# Designing a minibinder against a bacterial carrier domain

The landmark of this site is a serine at the start of a helix, flanked by an aspartate and a leucine. It belongs to the target, a bacterial carrier domain-containing protein, of which the sequence here may be a single domain.

Target sequence: MSLETIQNLIIETLKEYNQELESKELENPTINTRLYGASSALDSLGLVYVIGDLEDRIYKNFHKSIVLADERAMSQKTSPFRSVETLANYIQNLLEE

The starting design, a helical minibinder of 90 residues: SEEVELKKIVTMAKLLRAAKEEPDNPEVVSTITKLKEAIHKGELTNEEIKAAIKDLIATAEGLGNKKMASDLKGALKVQKGLIAEERANQ

Structure prediction before any mutation:
Amino acid sequence: MSLETIQNLIIETLKEYNQELESKELENPTINTRLYGASSALDSLGLVYVIGDLEDRIYKNFHKSIVLADERAMSQKTSPFRSVETLANYIQNLLEE
Amino acid sequence: SEEVELKKIVTMAKLLRAAKEEPDNPEVVSTITKLKEAIHKGELTNEEIKAAIKDLIATAEGLGNKKMASDLKGALKVQKGLIAEERANQ
């Protein structure tokens, strides 16, 4: 699974979520778009919905059942949810196991 | 703190997954939605959240829904960690 494919999946998920949110920060998400912590484009509830949507899309597109929000994510020194880029790297690692 | 907020996000995400395992049960979906909103708004103590999750686990077991129960047990584990961390910081 290419990292670019995963990055694009996250960006599409954010754009679709933004249809309801209408946030200027999410009109053109990039790999550097912040999802969690300081300067996050999402509030906590928004991130929860995006995580759920990503799990569904990963299952539908790649036939893999992964859990993004669990103990492994909490034990990382840098949060995997910090940005599109860190989240994509984290997803790639889970899919390659 | 960011670590506490991440644990709240993980709890809410596991609750959302649990509700998806009973999509046609409006009482379950409504209960989980209300709990998730209360967690987000900071309206419950960590002990109250733990108690609510334990009640939901009992509901899932009564329904025979093992996947729902598993998701909720994961949320309970996160919540127990939050309580332990809170006590250590007092």
């Amino acid at each position: 699974m290419s990292l670019e494919t995963i990055q694009n999946l996250i960006i599409e998920t954010l754009k679709e979520y933004n249809q309801e949110l209408e946030s200027k920060e999410l009109e053109n998400p990039t790999i550097n778009t912040r999802l969690y912590g300081a300067s996050s484009a999402l509030d906590s509830l928004g991130l929860v919905y995006v995580i759920g949507d990503l799990e569904d899309r990963i299952y539908k597109n790649f036939h893999k059942s992964i859990v993004l929000a669990d103990e492994r994510a909490m034990s990382q020194k840098t949060s995997p949810f910090r940005s599109v880029e860190t989240l994509a790297n984290y997803i790639q690692n889970l899919l390659e196991e | 703190s960011e670590e506490v907020e991440l644990k709240k996000i993980v709890t809410m995400a596991k609750l959302l997954r649990a509700a998806k395992e009973e999509p046609d049960n409006p009482e379950v979906v409504s209960t989980i939605t209300k709990l998730k909103e209360a967690i987000h708004k900071g309206e419950l103590t960590n002990e109250e959240i733990k108690a609510a999750i334990k009640d939901l686990i009992a509901t899932a077991e009564g329904l025979g829904n093992k996947k729902m129960a598993s998701d909720l047990k994961g949320a309970l584990k996160v919540q127990k960690g939050l309580i332990a961390e809170e006590r250590a910081n007092q």

The structures and the effects on binding all come from a prediction model, so treat them as plausible estimates and not as measurements. Each candidate makes one replacement in the binder and is compared with the incumbent, the best design so far.

## Binder helices 3 and 4, away from the target

The first candidate has glutamate in place of Lys54, a helix 3 residue with no lasting contact with the target. Predicted binding is about the same, and the starting design stays. The glutamate does not engage the target either, which probably explains why reversing the charge matters so little.

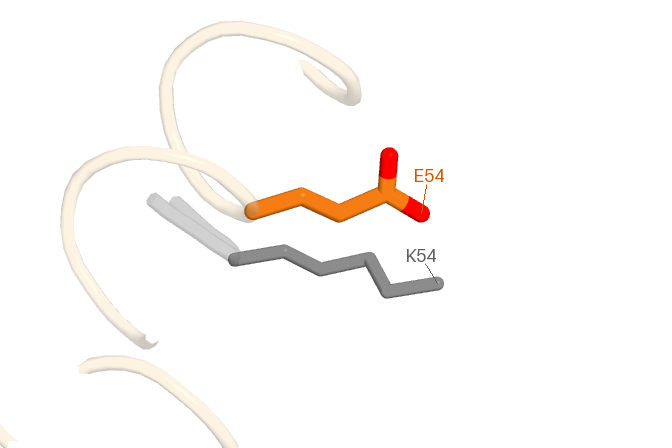
Glutamate in place of binder Lys54, with the old side chain gray and the new one orange; target residues, blue in close-ups, are too distant to appear here. Only one of the repeated predictions is pictured each time, with dashes for its possible hydrogen bonds; the discussion ignores those that don't recur across predictions.

Next comes phenylalanine in place of Asp71, on helix 4, also without a steady partner on the target. This is a better predicted binder and becomes the incumbent. The ring makes no steady target contact, but elsewhere binder His40 gains a hydrogen bond to target Asp43, and binder Lys14 stops resting against target Asp70. Removing a negative charge may suit this acidic target, though the contacts do not clearly explain the gain.

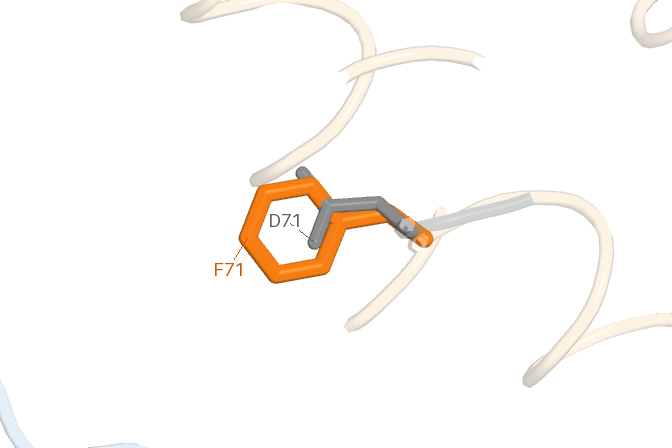
Phenylalanine in place of binder Asp71, with no target residue near enough to draw.

Glutamate in place of Lys54 is now tried alongside binder Phe71, with the lysine still out of contact. This time the candidate is a poorer predicted binder and is dropped. Glu54 finds no partner, while binder Lys36 loses its packing against target Leu45. The link is unclear, but the same replacement can evidently fare differently in a different background.

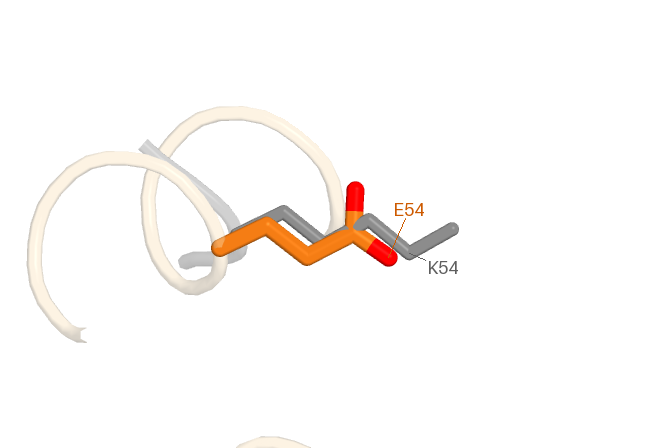
Glutamate in place of Lys54 in the Phe71 binder, with no target residue in range.

## Binder helix 1 and the target loop around Ala69

Phenylalanine goes in place of Lys14, which in the incumbent forms salt bridges with target Asp70 and Glu71. The result is a better predicted binder, and Phe14 is carried forward. The ring lies against target Asp70, and binder Lys77 picks up a salt bridge with target Glu71. Exposed salt bridges often contribute little because water competes for the charges, so trading these for packing may pay, especially with another lysine taking over one partner.

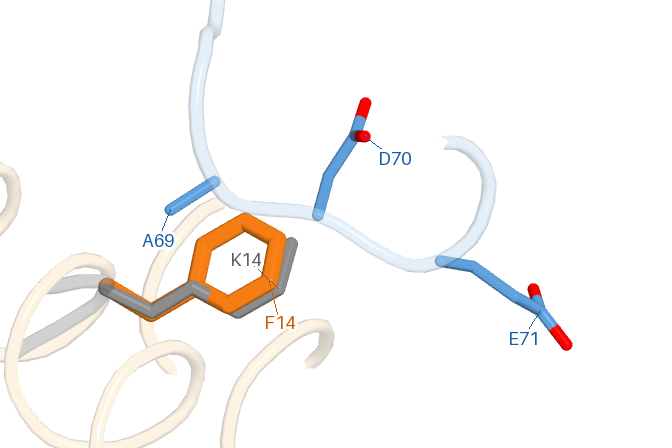
Phenylalanine in place of binder Lys14, beside target Ala69, Asp70 and Glu71.

One turn along, leucine is tried in place of Arg17. The arginine forms a salt bridge with target Glu55, leans on Val67 and hydrogen bonds to the backbone of Ala69. The candidate is a far poorer predicted binder. Leucine only grazes target Glu55 and Val67, and binder Lys36 loses contact with target Tyr49. The likely trouble is that leucine lacks arginine's reach, charge and hydrogen bond donors.

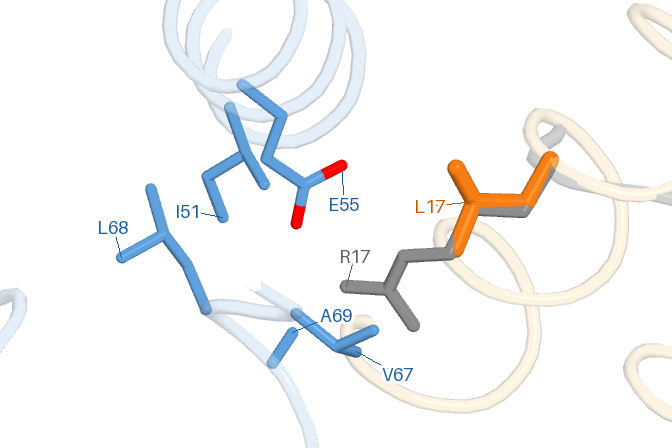
Leucine in place of binder Arg17, near target Glu55, Val67 and Ala69.

Valine in place of Arg17 offers those same target partners a small, branched side chain. It too gives a far poorer predicted binder, so the arginine stays. The model cannot place this candidate on the target with confidence, leaving no contacts to interpret. Both results fit a need for a long, positively charged residue here.

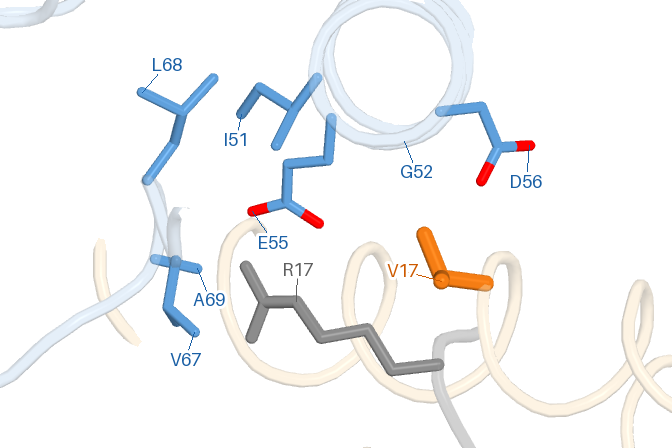
Valine in place of binder Arg17, with target residues including Glu55, Val67 and Ala69.

Another candidate carries methionine in place of Val10, which nestles against target Ala69, Asp70 and Met74. It is a poorer predicted binder and is set aside. Methionine keeps those neighbors and also reaches target Glu71. However, binder Arg17 loses its backbone bond to target Ala69, while binder Leu6 leaves target Phe81 and swaps its backbone hydrogen bond with target Tyr36 for packing. The longer side chain seems to disturb how the helix sits.

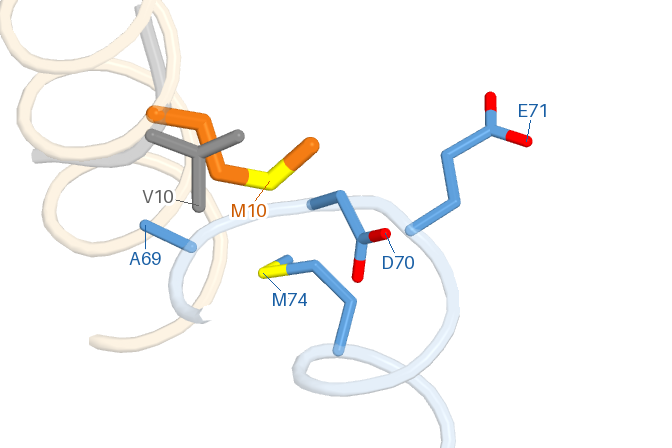
Methionine in place of binder Val10, among target Ala69, Asp70, Glu71 and Met74.

## Binder helix 1 along target Tyr36, Ser44 and Val48

Aspartate in place of Glu2 shortens a residue that touches target Tyr36 and shares a backbone hydrogen bond with it. This is a comparable predicted binder, and the incumbent stands. The hydrogen bond survives while the packing goes, suggesting that this packing contributes little.

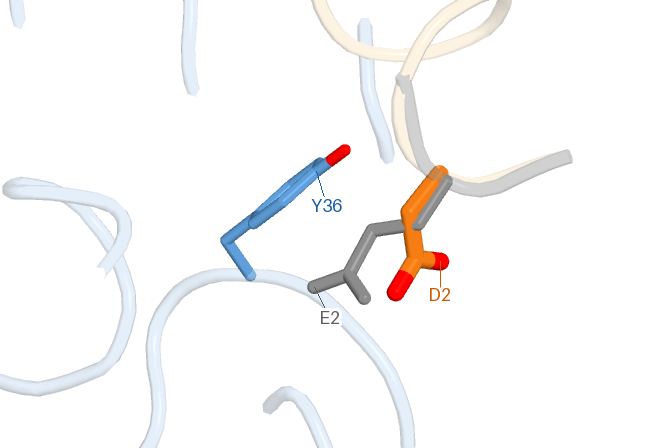
Aspartate in place of binder Glu2, next to target Tyr36.

The same shortening comes with aspartate in place of Glu5, which lies against target Tyr36 and hydrogen bonds to Ser44, the target's landmark serine. Here it yields a far poorer predicted binder, and Glu5 is retained. Aspartate still touches the tyrosine but loses the bond to the serine. Binder Leu16 and Lys36 also come off target Tyr49, and binder His40 loses its bond to target Asp43. Glutamate's extra methylene probably lets it reach the serine with the rest of the binder well seated.

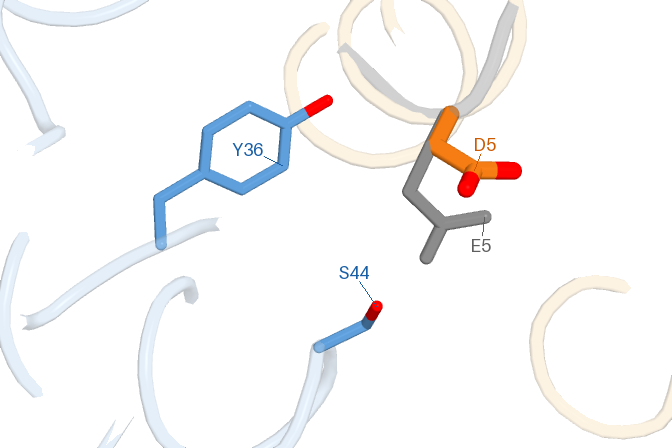
Aspartate in place of binder Glu5, with target Tyr36 and Ser44.

Phenylalanine then goes in place of Ala13, which only brushes target Val48 and Ala69. The candidate is a far poorer predicted binder and is discarded. No reliable bound arrangement emerges, so the reason is a guess: the alanine may face the target too closely to leave room for a ring. Light contact need not mean an empty pocket.

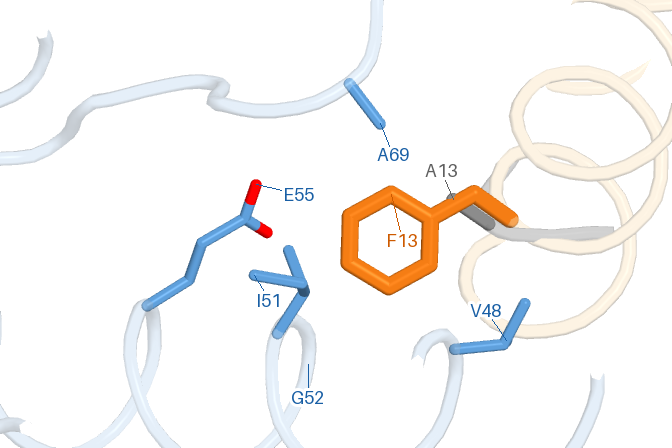
Phenylalanine in place of binder Ala13, with target Val48, Ile51, Gly52, Glu55 and Ala69.

## Binder helix 3, outside the contact surface

Glutamate in place of Ala58 adds a charge at a position with no persistent target contact. The candidate is neither a better nor a poorer predicted binder, and it is not kept. The glutamate also stays clear of the target, consistent with the lack of effect.

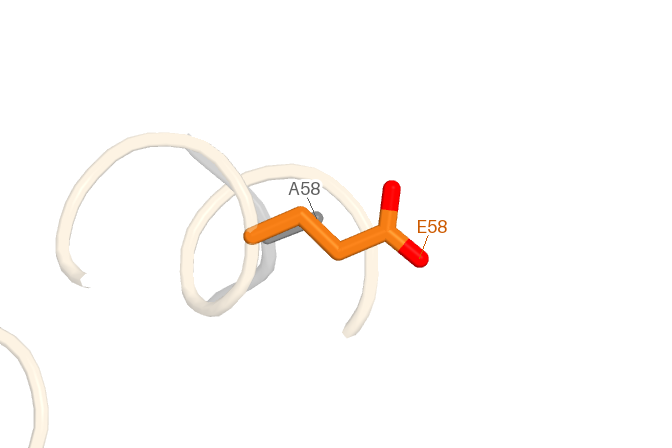
Glutamate in place of binder Ala58, with no target residue close enough to show.

## Along the target helix, from Asp43 to Asp56

On binder helix 2, asparagine is tried in place of His40, which hydrogen bonds to target Asp43 and sits against both that residue and Leu45. The two designs are similar predicted binders, so histidine stays. Asparagine keeps the Asp43 bond and the Leu45 contact, and adds a bond to that leucine's backbone. Binder Met12 also reaches target Leu45, and binder Lys36 hydrogen bonds to target Tyr49. The added contacts bring no clear benefit, perhaps because new hydrogen bonds largely replace ones made with water.

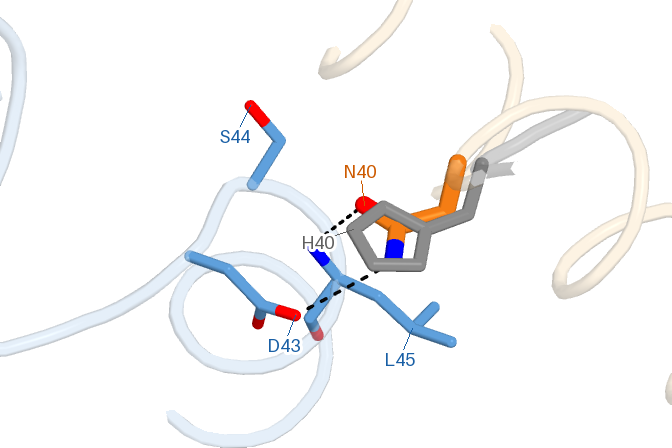
Asparagine in place of binder His40, beside target Asp43, Ser44 and Leu45.

Back on helix 1, arginine goes in place of Lys20, which hydrogen bonds to the backbone of target Gly52 and pairs with the charge of target Asp56. A far poorer predicted binder results, and the lysine remains. Arginine keeps the backbone bond and presses against Gly52, but its salt bridge is with target Asp53 instead. Binder Arg17 loses contact with target Val67, as does binder Lys36 with target Tyr49. The bulkier charged group apparently shifts the fit.

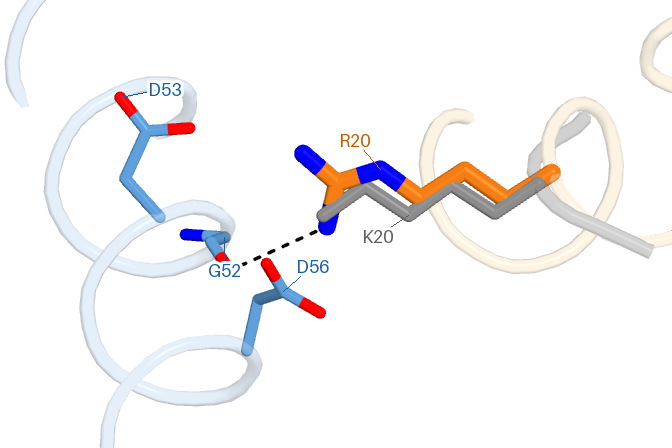
Arginine in place of binder Lys20, near target Gly52, Asp53 and Asp56.

Methionine in place of Lys36 changes a helix 2 residue that lies across target Leu45 and Tyr49. This candidate is a better predicted binder and takes over as incumbent. Methionine touches the same residues. It probably suits this hydrophobic patch because it offers a similarly flexible chain without bringing a charge to a nonpolar surface.

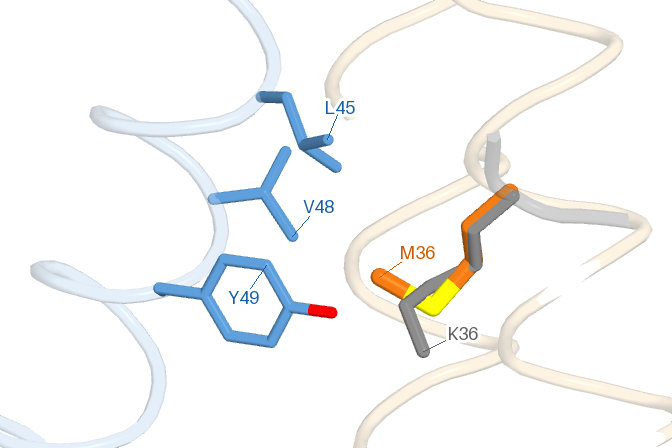
Methionine in place of binder Lys36, with target Leu45, Val48 and Tyr49.

Next is isoleucine in place of Met12, a helix 1 residue in contact with target Ser44 and Val48. It makes a poorer predicted binder and is not adopted. Isoleucine holds on to Val48 alone. Both side chains are hydrophobic, so shape is the likely issue: isoleucine branches near the backbone and has less reach.

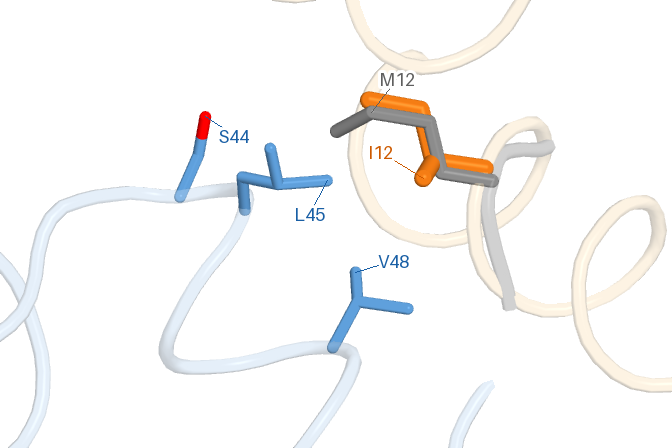
Isoleucine in place of binder Met12, near target Ser44, Leu45 and Val48.

Tryptophan in place of Leu16 enlarges a residue that rests on target Val48 and Tyr49. Predicted binding is essentially unchanged, and leucine stays. The tryptophan contacts only Tyr49, and binder Ile9 also loses target Val48. Whatever the large ring gains on the tyrosine may be canceled by lost packing on the valine.

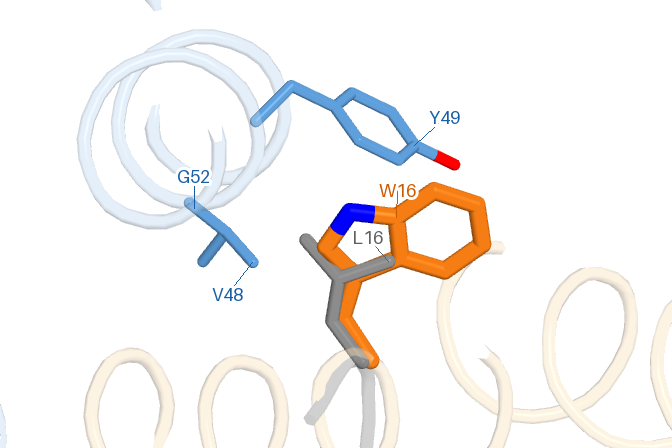
Tryptophan in place of binder Leu16, with target Val48, Tyr49 and Gly52.

## The acidic edges at target Glu71 and Asp56

On helix 4, leucine goes in place of Lys77, which lies along target Glu71 and forms a salt bridge with it. The candidate is an equivalent predicted binder, leaving the incumbent as it is. Leucine hardly reaches the glutamate, so the salt bridge seems dispensable. That also argues against crediting it for the earlier gain with binder Phe14.

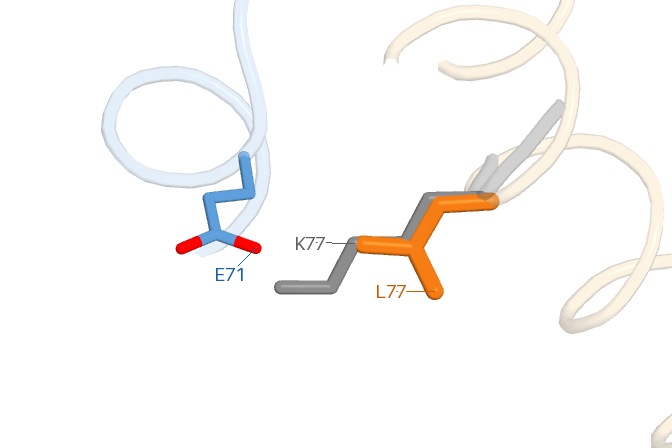
Leucine in place of binder Lys77, beside target Glu71.

Tyrosine in place of Lys20 puts a ring where the lysine bonds to the target's Gly52 backbone and Asp56 side chain. This is a poorer predicted binder and is not carried forward. Tyrosine rests against Gly52 but makes neither polar interaction. Taken with the arginine result, this suggests that the position depends on lysine's geometry as well as its charge.

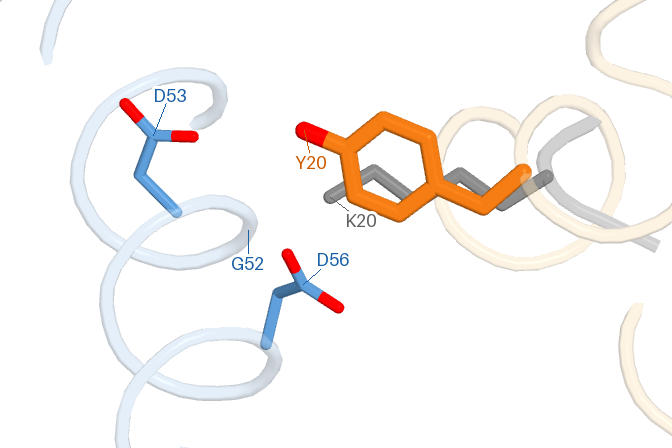
Tyrosine in place of binder Lys20, near target Gly52, Asp53 and Asp56.

## The whole interface

The best design overall has phenylalanine in place of Asp71, phenylalanine in place of Lys14 and methionine in place of Lys36. It is a far better predicted binder than the start, and its interface is modelled with confidence.

Final sequence: SEEVELKKIVTMAFLLRAAKEEPDNPEVVSTITKLMEAIHKGELTNEEIKAAIKDLIATAEGLGNKKMASFLKGALKVQKGLIAEERANQ

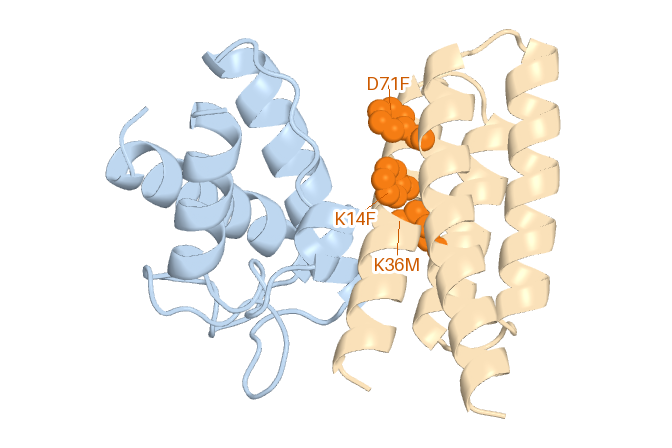
The final complex, with the target pale blue, the binder pale orange and the changed binder side chains Phe14, Met36 and Phe71 as orange spheres.

The predictions favor a binder whose first helix carries most of the interface on a closely fitted nonpolar face. Binder Leu6, Ile9, Val10, Met12 and Leu16 cover a surface that includes target Tyr36, Val48, Tyr49, Met74 and Phe81. Along that helix, the preference is for compact valine at 10, flexible methionine at 12 and little bulk at 13. Hydrophobic residues are favored over lysine at binder position 14, against target Asp70, and at position 36, against target Leu45 and Tyr49. Binder Phe71 is favored too, without an evident direct contact.

Around this face, the predictions favor polar side chains of a particular reach: binder Glu5 near target Tyr36 and Ser44 (although its bond to the serine is not seen in the final model), Arg17 for target Glu55 and the Ala69 backbone, and Lys20 for target Asp56 and the Gly52 backbone. Binder positions 2, 16, 40, 58 and 77 tolerate the replacement tried at each. On this evidence, avoid shortening Glu5, trading Arg17 for a smaller hydrophobic residue, enlarging positions 10 or 13, or assuming that arginine can stand in for Lys20.